Engineer: The site on this TusA family sulfurtransferase protein from Gammaproteobacteria is mostly helical, and it mixes greasy side chains with charged and polar ones. How does a nanobody cover the first kind without paying too much to strip water from the second?

The target sequence is: MSAPIREFDVSGVAAPFYVLRAKQVLDQMAVGQILALTTDAPHAPREIRSLVEHLGHQLVSGEATGGSHRFMIRRL

The starting nanobody is: QVQLVESGGGLVQPGGSLRLSCAASGFTLSGSLMGWFRQDPGKEREFVAALLWFVGVTAYADSVKGRFTISRDNAKNTLYLQMNNPKPEDTAVYYCARNTRLGTNGFNEEDYYWGQGTQVTVSS

Predicted complex (target, then binder):
Amino acid sequence: MSAPIREFDVSGVAAPFYVLRAKQVLDQMAVGQILALTTDAPHAPREIRSLVEHLGHQLVSGEATGGSHRFMIRRL
Amino acid sequence: QVQLVESGGGLVQPGGSLRLSCAASGFTLSGSLMGWFRQDPGKEREFVAALLWFVGVTAYADSVKGRFTISRDNAKNTLYLQMNNPKPEDTAVYYCARNTRLGTNGFNEEDYYWGQGTQVTVSS
């Protein structure tokens, strides 16, 4: 069985704060766990990719719908 | 002891440029959210720009977008504000700030350590 997905909704939290909060959650997660991060920050695709690359994790997917973004990030 | 020391303020003409510096000491910058605020006499302090140090994610007030650039120099532990094409309405005391609390969702004054400020005057 895969590790459980951790849901974290930071809609309404502007850059750069939502990026910092995502980092804090990822730092607390076990290796192999997936974070499902939701945000309405307008530049989230670029900013989350930058975060994930900096921390050395894996950006599994990213989707955008109606001004909202949802990212699946694997803690490595 | 956390210290933030601003410099580089002064008189500038509209359309010119000025770079403010904030030398930081007494804390680890890699986990820091830092920024610039400004204040006119008798008014509330206004957010100008912020930078999340470790990834360089930035935010700007709408009034300065495209004209001001926040940046950093890791080797010197220094935050910068490059002010291009300043306007008379940019006249203010500019403060360097560092977020003191995790989990803040905004730019509330009580959540920051503040420098002493540097005056910028844009001639009309």

Analyst: All structures and binding effects here are inferred by computation, not observed. Numbering runs sequentially along each chain, not by an antibody scheme. At the start, binder Leu33 in CDR1 rests on target Pro16 and Phe17. CDR2 covers a patch that includes target Val19, Leu20, Lys23 and His54, while CDR3 reaches target Phe17 and Arg21. Each variant is compared with the template, the best design so far.

Engineer: What is the net effect on binding of G106S in CDR3?

Analyst: No net effect is predicted. Binder Ser106 only grazes target Phe17, as the glycine does. Binder Thr104 settles on that ring and the binder's Gly103 backbone hydrogen-bonds to target Gln24, but without evident benefit. The template stays.

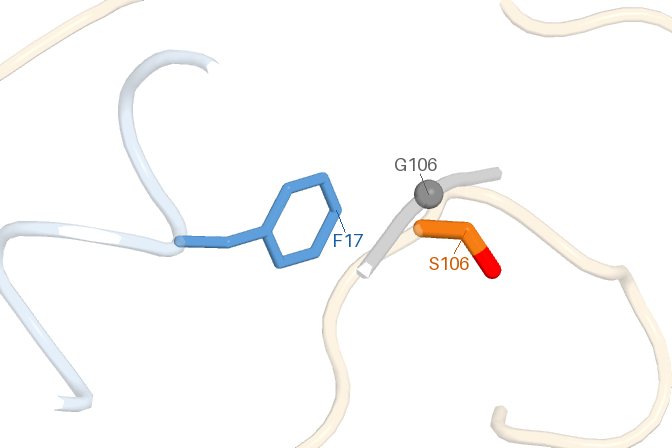
G106S beside target Phe17, with the old side chain gray, the new one orange and target residues blue. In every panel, a dashed line is a polar contact in that particular model; the text follows the consensus of the predictions, so the two can differ.

Engineer: True or false: with N105D in CDR3, the nanobody binds less well.

Analyst: False; predicted binding is about the same, so the template stands. Binder Asn105 hydrogen-bonds to target Arg21, whereas the aspartate loses that bond and just brushes target Phe17. The bond seems dispensable.

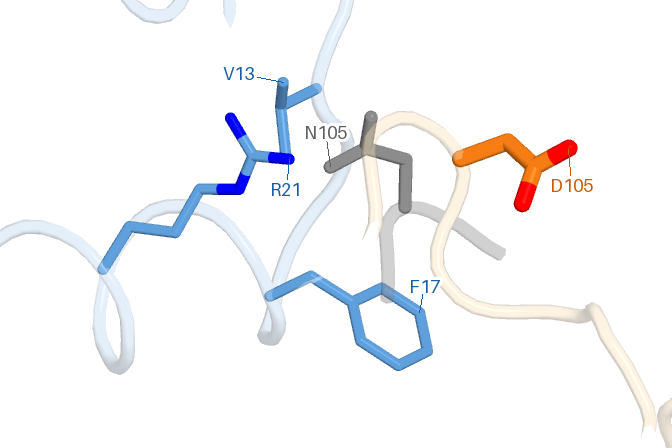
N105D with target Val13, Phe17 and Arg21.

Engineer: Claim: F54I in CDR2 makes a better binder. Agree or disagree?

Analyst: Agree, it is predicted to bind better, and it becomes the template. Binder Phe54 lies against target Lys23, Leu51 and His54. Isoleucine keeps the lysine and histidine, while binder Val55 takes over the leucine and the binder's Gly103 backbone bonds to target Gln24. A compact hydrophobe may let the loop sit more comfortably than a ring does.

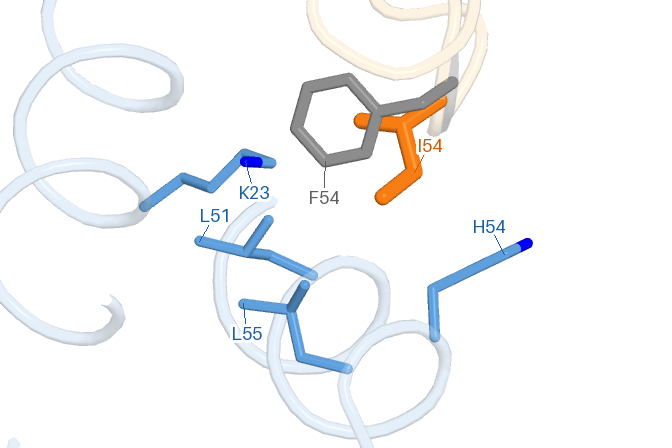
F54I among target Lys23, Leu51, His54 and Leu55.

Engineer: What does I54S do at that same position?

Analyst: It gives a predicted loss, so isoleucine stays. Serine hydrogen-bonds to target His54 but gives up target Lys23. Binder Val55 slips from that histidine toward target Ser50, and the backbone bond to target Gln24 goes. A hydroxyl probably cannot replace nonpolar cover over the lysine's carbon chain.

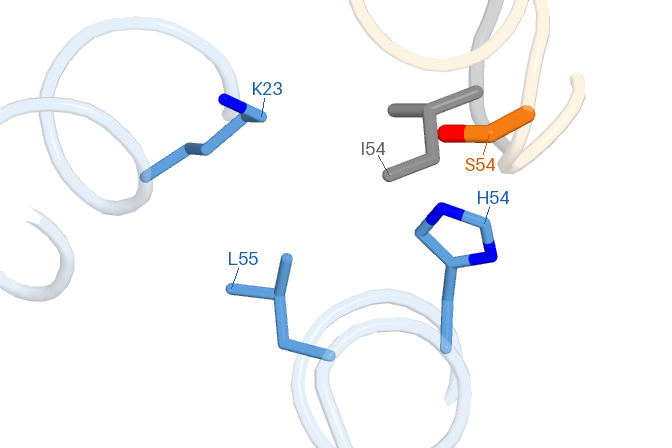
I54S near target Lys23, His54 and Leu55.

Engineer: True or false: G103E and N105D together, both in CDR3, weaken binding.

Analyst: False; the prediction is about level, and neither is kept. Binder Asp105 meets target Val13 and turns the hydrogen bond with target Arg21 into a salt bridge. Binder Glu103 loses the glycine's backbone bond to target Gln24. These changes may cancel, or both may matter little.

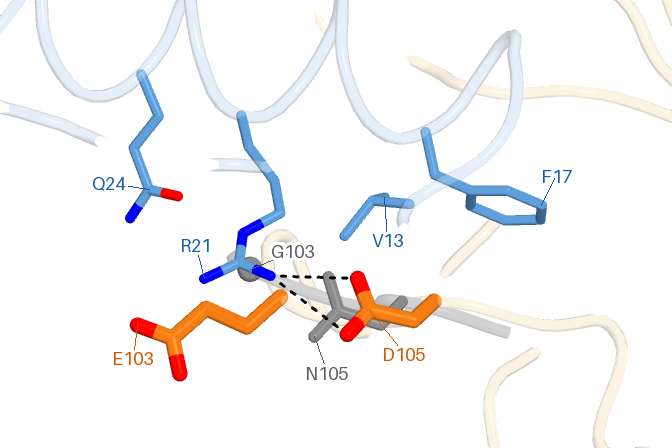
G103E and N105D with target Val13, Phe17, Arg21 and Gln24.

Engineer: Claim: G31L in CDR1 improves on the template.

Analyst: Disagree; predicted binding is worse, and glycine stays. Binder Gly31 lies at the fringe of target Leu20, and with leucine the complex cannot be placed reliably. The loop may need glycine's small size or backbone freedom.

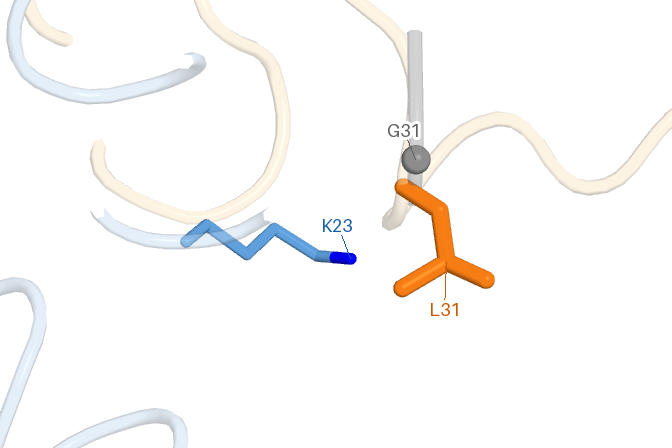
G31L near target Lys23.

Engineer: What is the net effect of pairing L33I in CDR1 with N105D?

Analyst: A large predicted gain, and both enter the template. Binder Ile33 keeps the leucine's contacts with target Pro16 and Phe17 and adds target Leu20. Binder Asp105 meets target Val13 and forms a salt bridge with target Arg21 in place of the asparagine's hydrogen bond. Binder Val57 also reaches target Val19, though binder Val55 leaves target Leu51 and the bond to target Gln24 lapses. The earlier neutral results with N105D hint at isoleucine, but this pair cannot settle the credit.

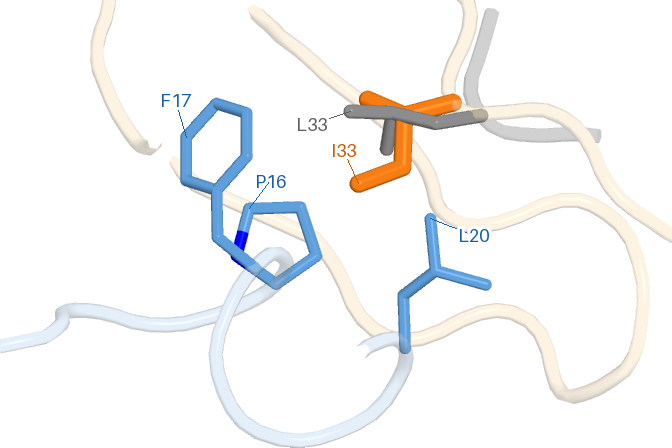
L33I against target Pro16, Phe17 and Leu20.

Engineer: True or false: I33V with G106F binds less well than this template.

Analyst: False; it is expected to bind about as well, and is not carried forward. Binder Val33 touches the same target residues as isoleucine, and binder Phe106 lies against target Phe17, which glycine only skims. Valine may suffice because it also branches at the beta carbon, or the added ring may offset a loss.

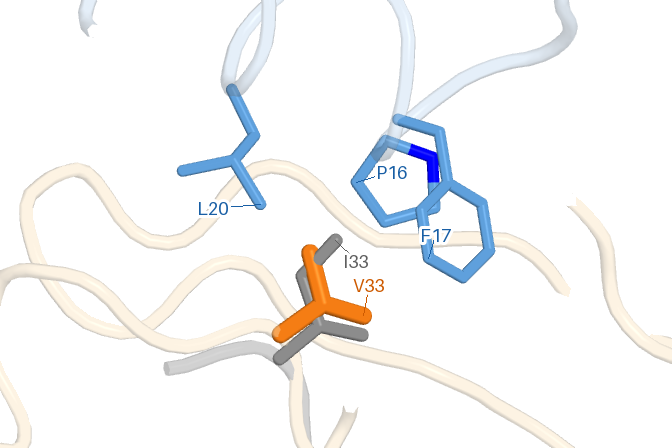
I33V against target Pro16, Phe17 and Leu20.

Engineer: Claim: M34L in CDR1 makes a better binder.

Analyst: Agree, it is modelled as better and joins the template. Neither residue touches the target consistently. This position usually points into a nanobody's core, so leucine may act by adjusting how the loops sit. Binder Leu102 gains target Leu20 and binder Phe107 gains target Ala14, while binder Asp105 loses target Val13 and its salt bridge.

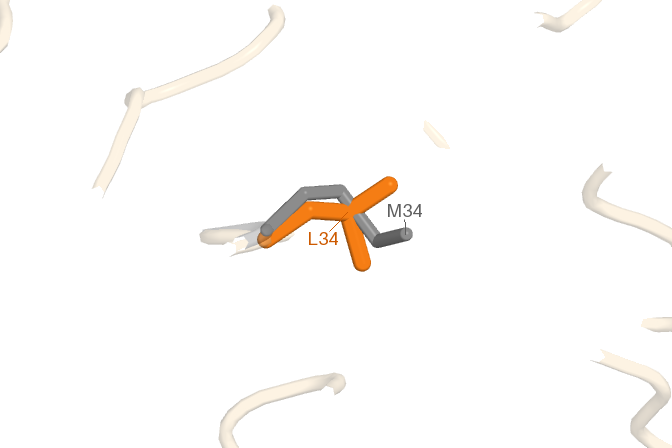
M34L, with no target residue close enough to be drawn.

Engineer: What is the net effect of T104S in CDR3?

Analyst: Essentially none is computed, so threonine stays. Binder Thr104 has no lasting contact, whereas serine rests on target Phe17, and binder Asp105 regains target Val13. The newly won contacts with target Leu20 and Ala14 disappear, so it looks like an even trade.

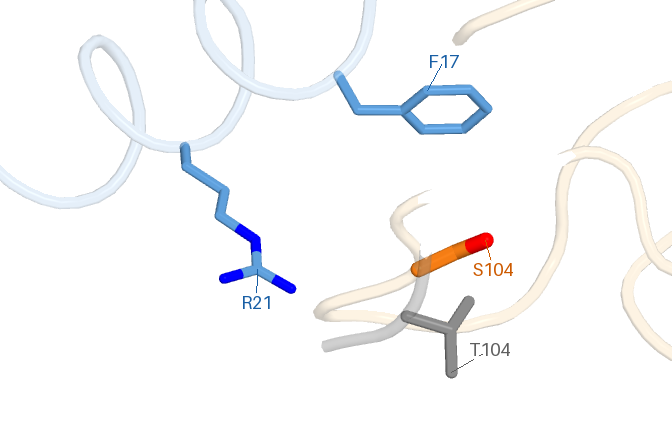
T104S near target Phe17 and Arg21.

Engineer: True or false: L52N in CDR2 weakens binding.

Analyst: True, predicted binding is far worse, and it is dropped. Binder Leu52 covers target Val19 and Leu20, and with asparagine no dependable arrangement emerges. The two side chains are similar in size, which suggests the cost lies in burying an amide against hydrocarbon that offers no hydrogen bonds.

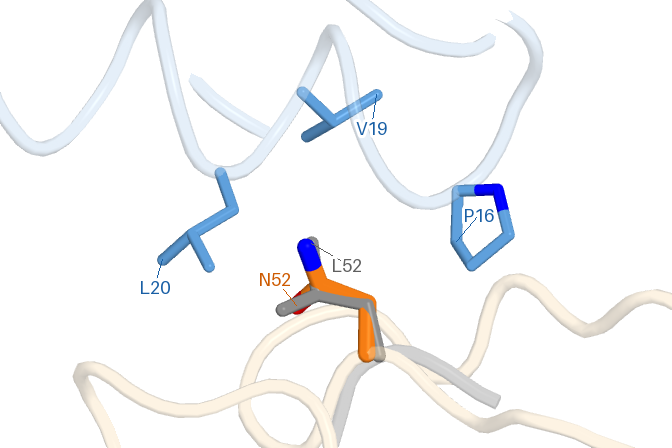
L52N facing target Pro16, Val19 and Leu20.

Engineer: Claim: L52Y binds better than the template.

Analyst: Disagree; it is predicted to be worse, so leucine remains. Tyrosine keeps target Val19 and Leu20 and adds target Pro16. Binder Val55 gains target Leu51, but binder Ile54 comes off target Lys23. The ring may displace its neighbours, so this position seems to need the right size as well as nonpolar character.

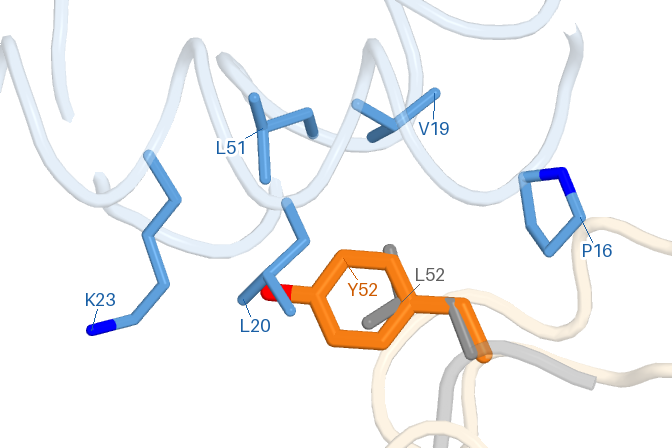
L52Y among target Pro16, Val19, Leu20, Lys23 and Leu51.

Engineer: What is the net effect of I33L together with L102Y in CDR3?

Analyst: A predicted loss, and neither is kept. Binder Tyr102 keeps the leucine's contact with target Gln24 and trades target Leu20 for Gln28, with a hydrogen bond. Binder Leu33 touches the same residues as isoleucine. Meanwhile CDR2 shifts toward target Leu51 and Leu55, losing contacts with target Pro16, Val19 and Lys23. Either substitution could be responsible.

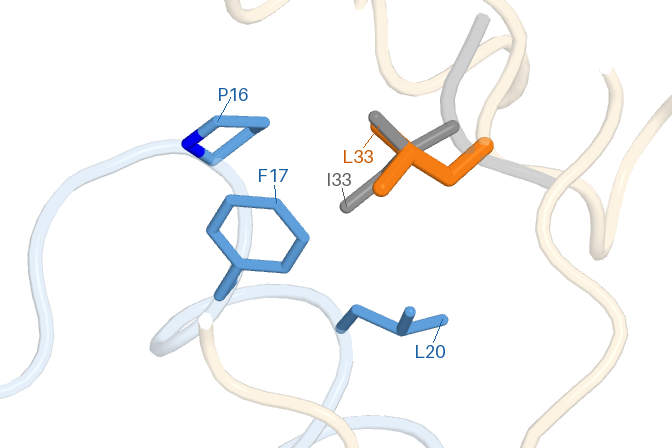
I33L with target Pro16, Phe17 and Leu20.

Engineer: True or false: S30N in CDR1, combined with L102I, binds less well.

Analyst: False; the computed result is about equal, and the template holds. Binder residue 30 hardly reaches target Lys23 either way. Binder Ile102 keeps target Gln24 but releases target Leu20, and binder Phe107 leaves target Ala14. That casts doubt on those contacts as the explanation for M34L.

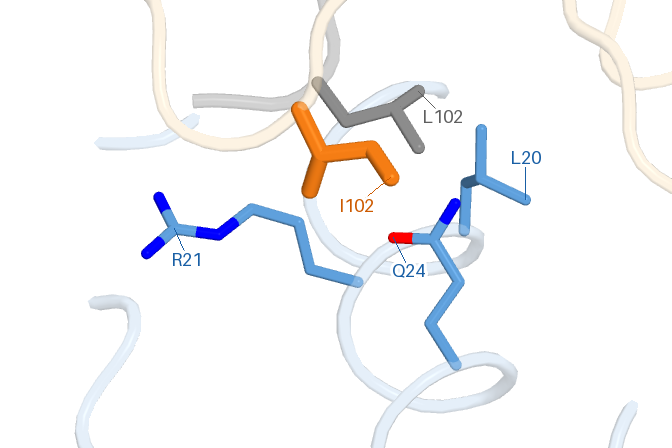
L102I near target Leu20, Arg21 and Gln24.

Engineer: Claim: I33L on its own improves binding.

Analyst: Disagree; predicted binding falls, and isoleucine stays. Leucine still touches target Pro16, Phe17 and Leu20, so merely reaching them is not enough. The CDR2 shift recurs: binder Ala50 leaves target Pro16, binder Ile54 trades target Lys23 for Leu55, and binder Val57 leaves target Val19. This isolates a preference for isoleucine, whose shape may help seat the adjacent loop. It also means the earlier loss need not come from L102Y.

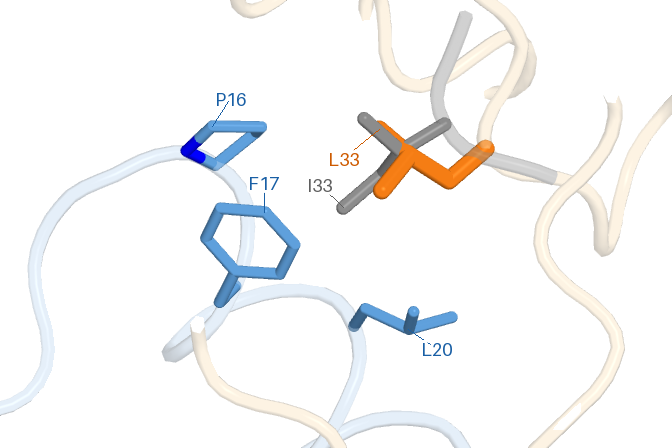
I33L alone, beside target Pro16, Phe17 and Leu20.

Engineer: What is the net effect of L51A in the binder's CDR2?

Analyst: A large predicted loss, so it is discarded. Leucine and alanine both make only glancing contact with target Pro16. Binder Val55 gains the target's own Leu51 and binder Phe107 loses target Ala14, which hardly explains such a drop. Binder Leu51 may brace CDR2 from within, where alanine would leave a cavity.

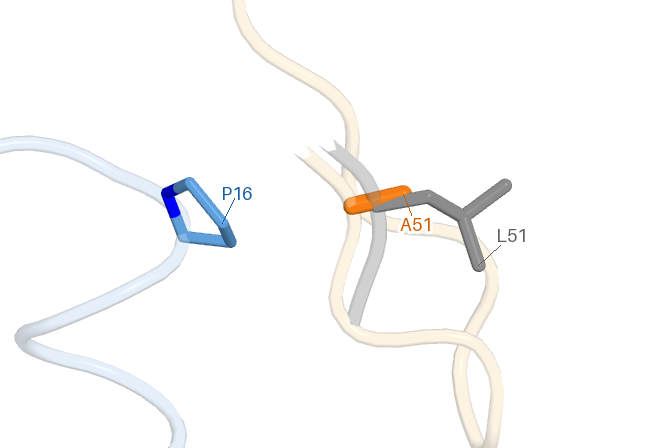
The binder's L51A near target Pro16.

Engineer: True or false: S30D in CDR1 weakens binding.

Analyst: False; expected binding is about unchanged, and serine stays. Like serine, binder Asp30 remains at the margin of target Lys23. A nearby opposite charge forms no salt bridge here.

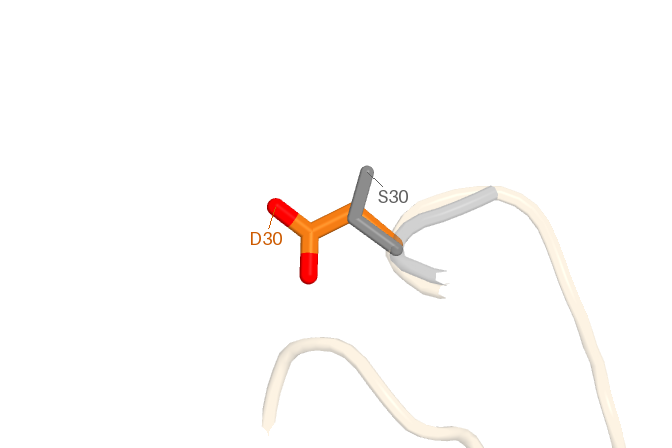
S30D, with no target residue near enough to be shown.

Engineer: Claim: Y112I in CDR3 makes a better binder.

Analyst: Disagree; the prediction is about equal, so tyrosine stays. Isoleucine loses the tyrosine's faint touch on target Phe17. Binder Asp105 recovers target Val13 and the Arg21 salt bridge, and the backbone bond to target Gln24 returns, while the CDR3 contacts with target Leu20 and Ala14 go. The loop seems to have alternative arrangements of similar worth.

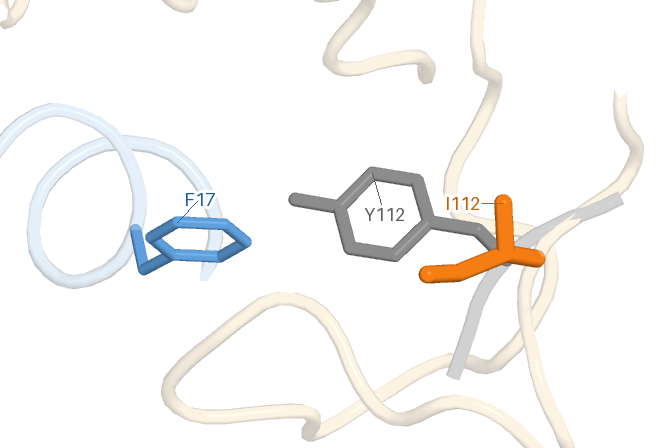
Y112I near target Phe17.

Engineer: Which design comes out best overall?

Analyst: The one carrying L33I, M34L, F54I and N105D. It is predicted to bind far better than the start, with a confidently modelled interface.

Its sequence is: QVQLVESGGGLVQPGGSLRLSCAASGFTLSGSILGWFRQDPGKEREFVAALLWIVGVTAYADSVKGRFTISRDNAKNTLYLQMNNPKPEDTAVYYCARNTRLGTDGFNEEDYYWGQGTQVTVSS

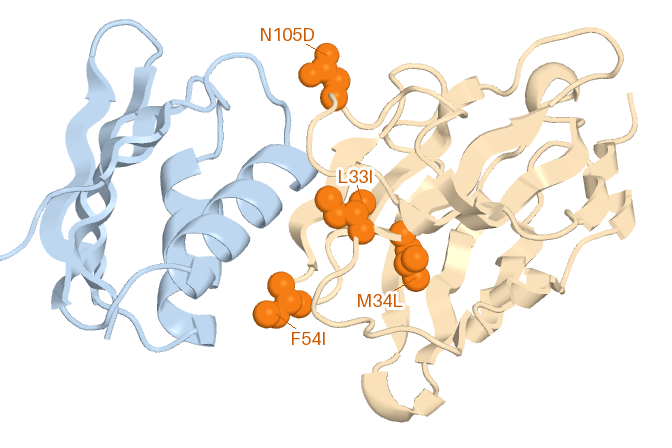
The whole final complex, with the target pale blue, the binder pale orange and the side chains that differ from the start as orange spheres.

Engineer: So what does this target want from a binder?

Analyst: The predictions favor well-fitted, medium-sized aliphatic side chains. Binder Ile33 covers target Pro16, Phe17 and Leu20, binder Leu52 covers target Val19 and Leu20, and binder Ile54 lies on target Lys23 and His54. The binder's Ala50, Val55 and Val57 extend that nonpolar surface. In CDR3, binder Leu102 meets target Leu20 and Gln24, and binder Phe107 meets target Ala14 and Phe17. Behind the interface, the predictions favor leucine at binder positions 34 and 51, and glycine at 31.

They disfavor leucine at binder positions 31 and 33, alanine at 51, and small polar residues or aromatic rings at 52 and 54. Added hydrogen bonds and salt bridges bring no clear benefit of their own. Binder position 30 and several CDR3 positions tolerate change, so the predicted gains come mainly from the shape of the nonpolar core and the residues supporting it.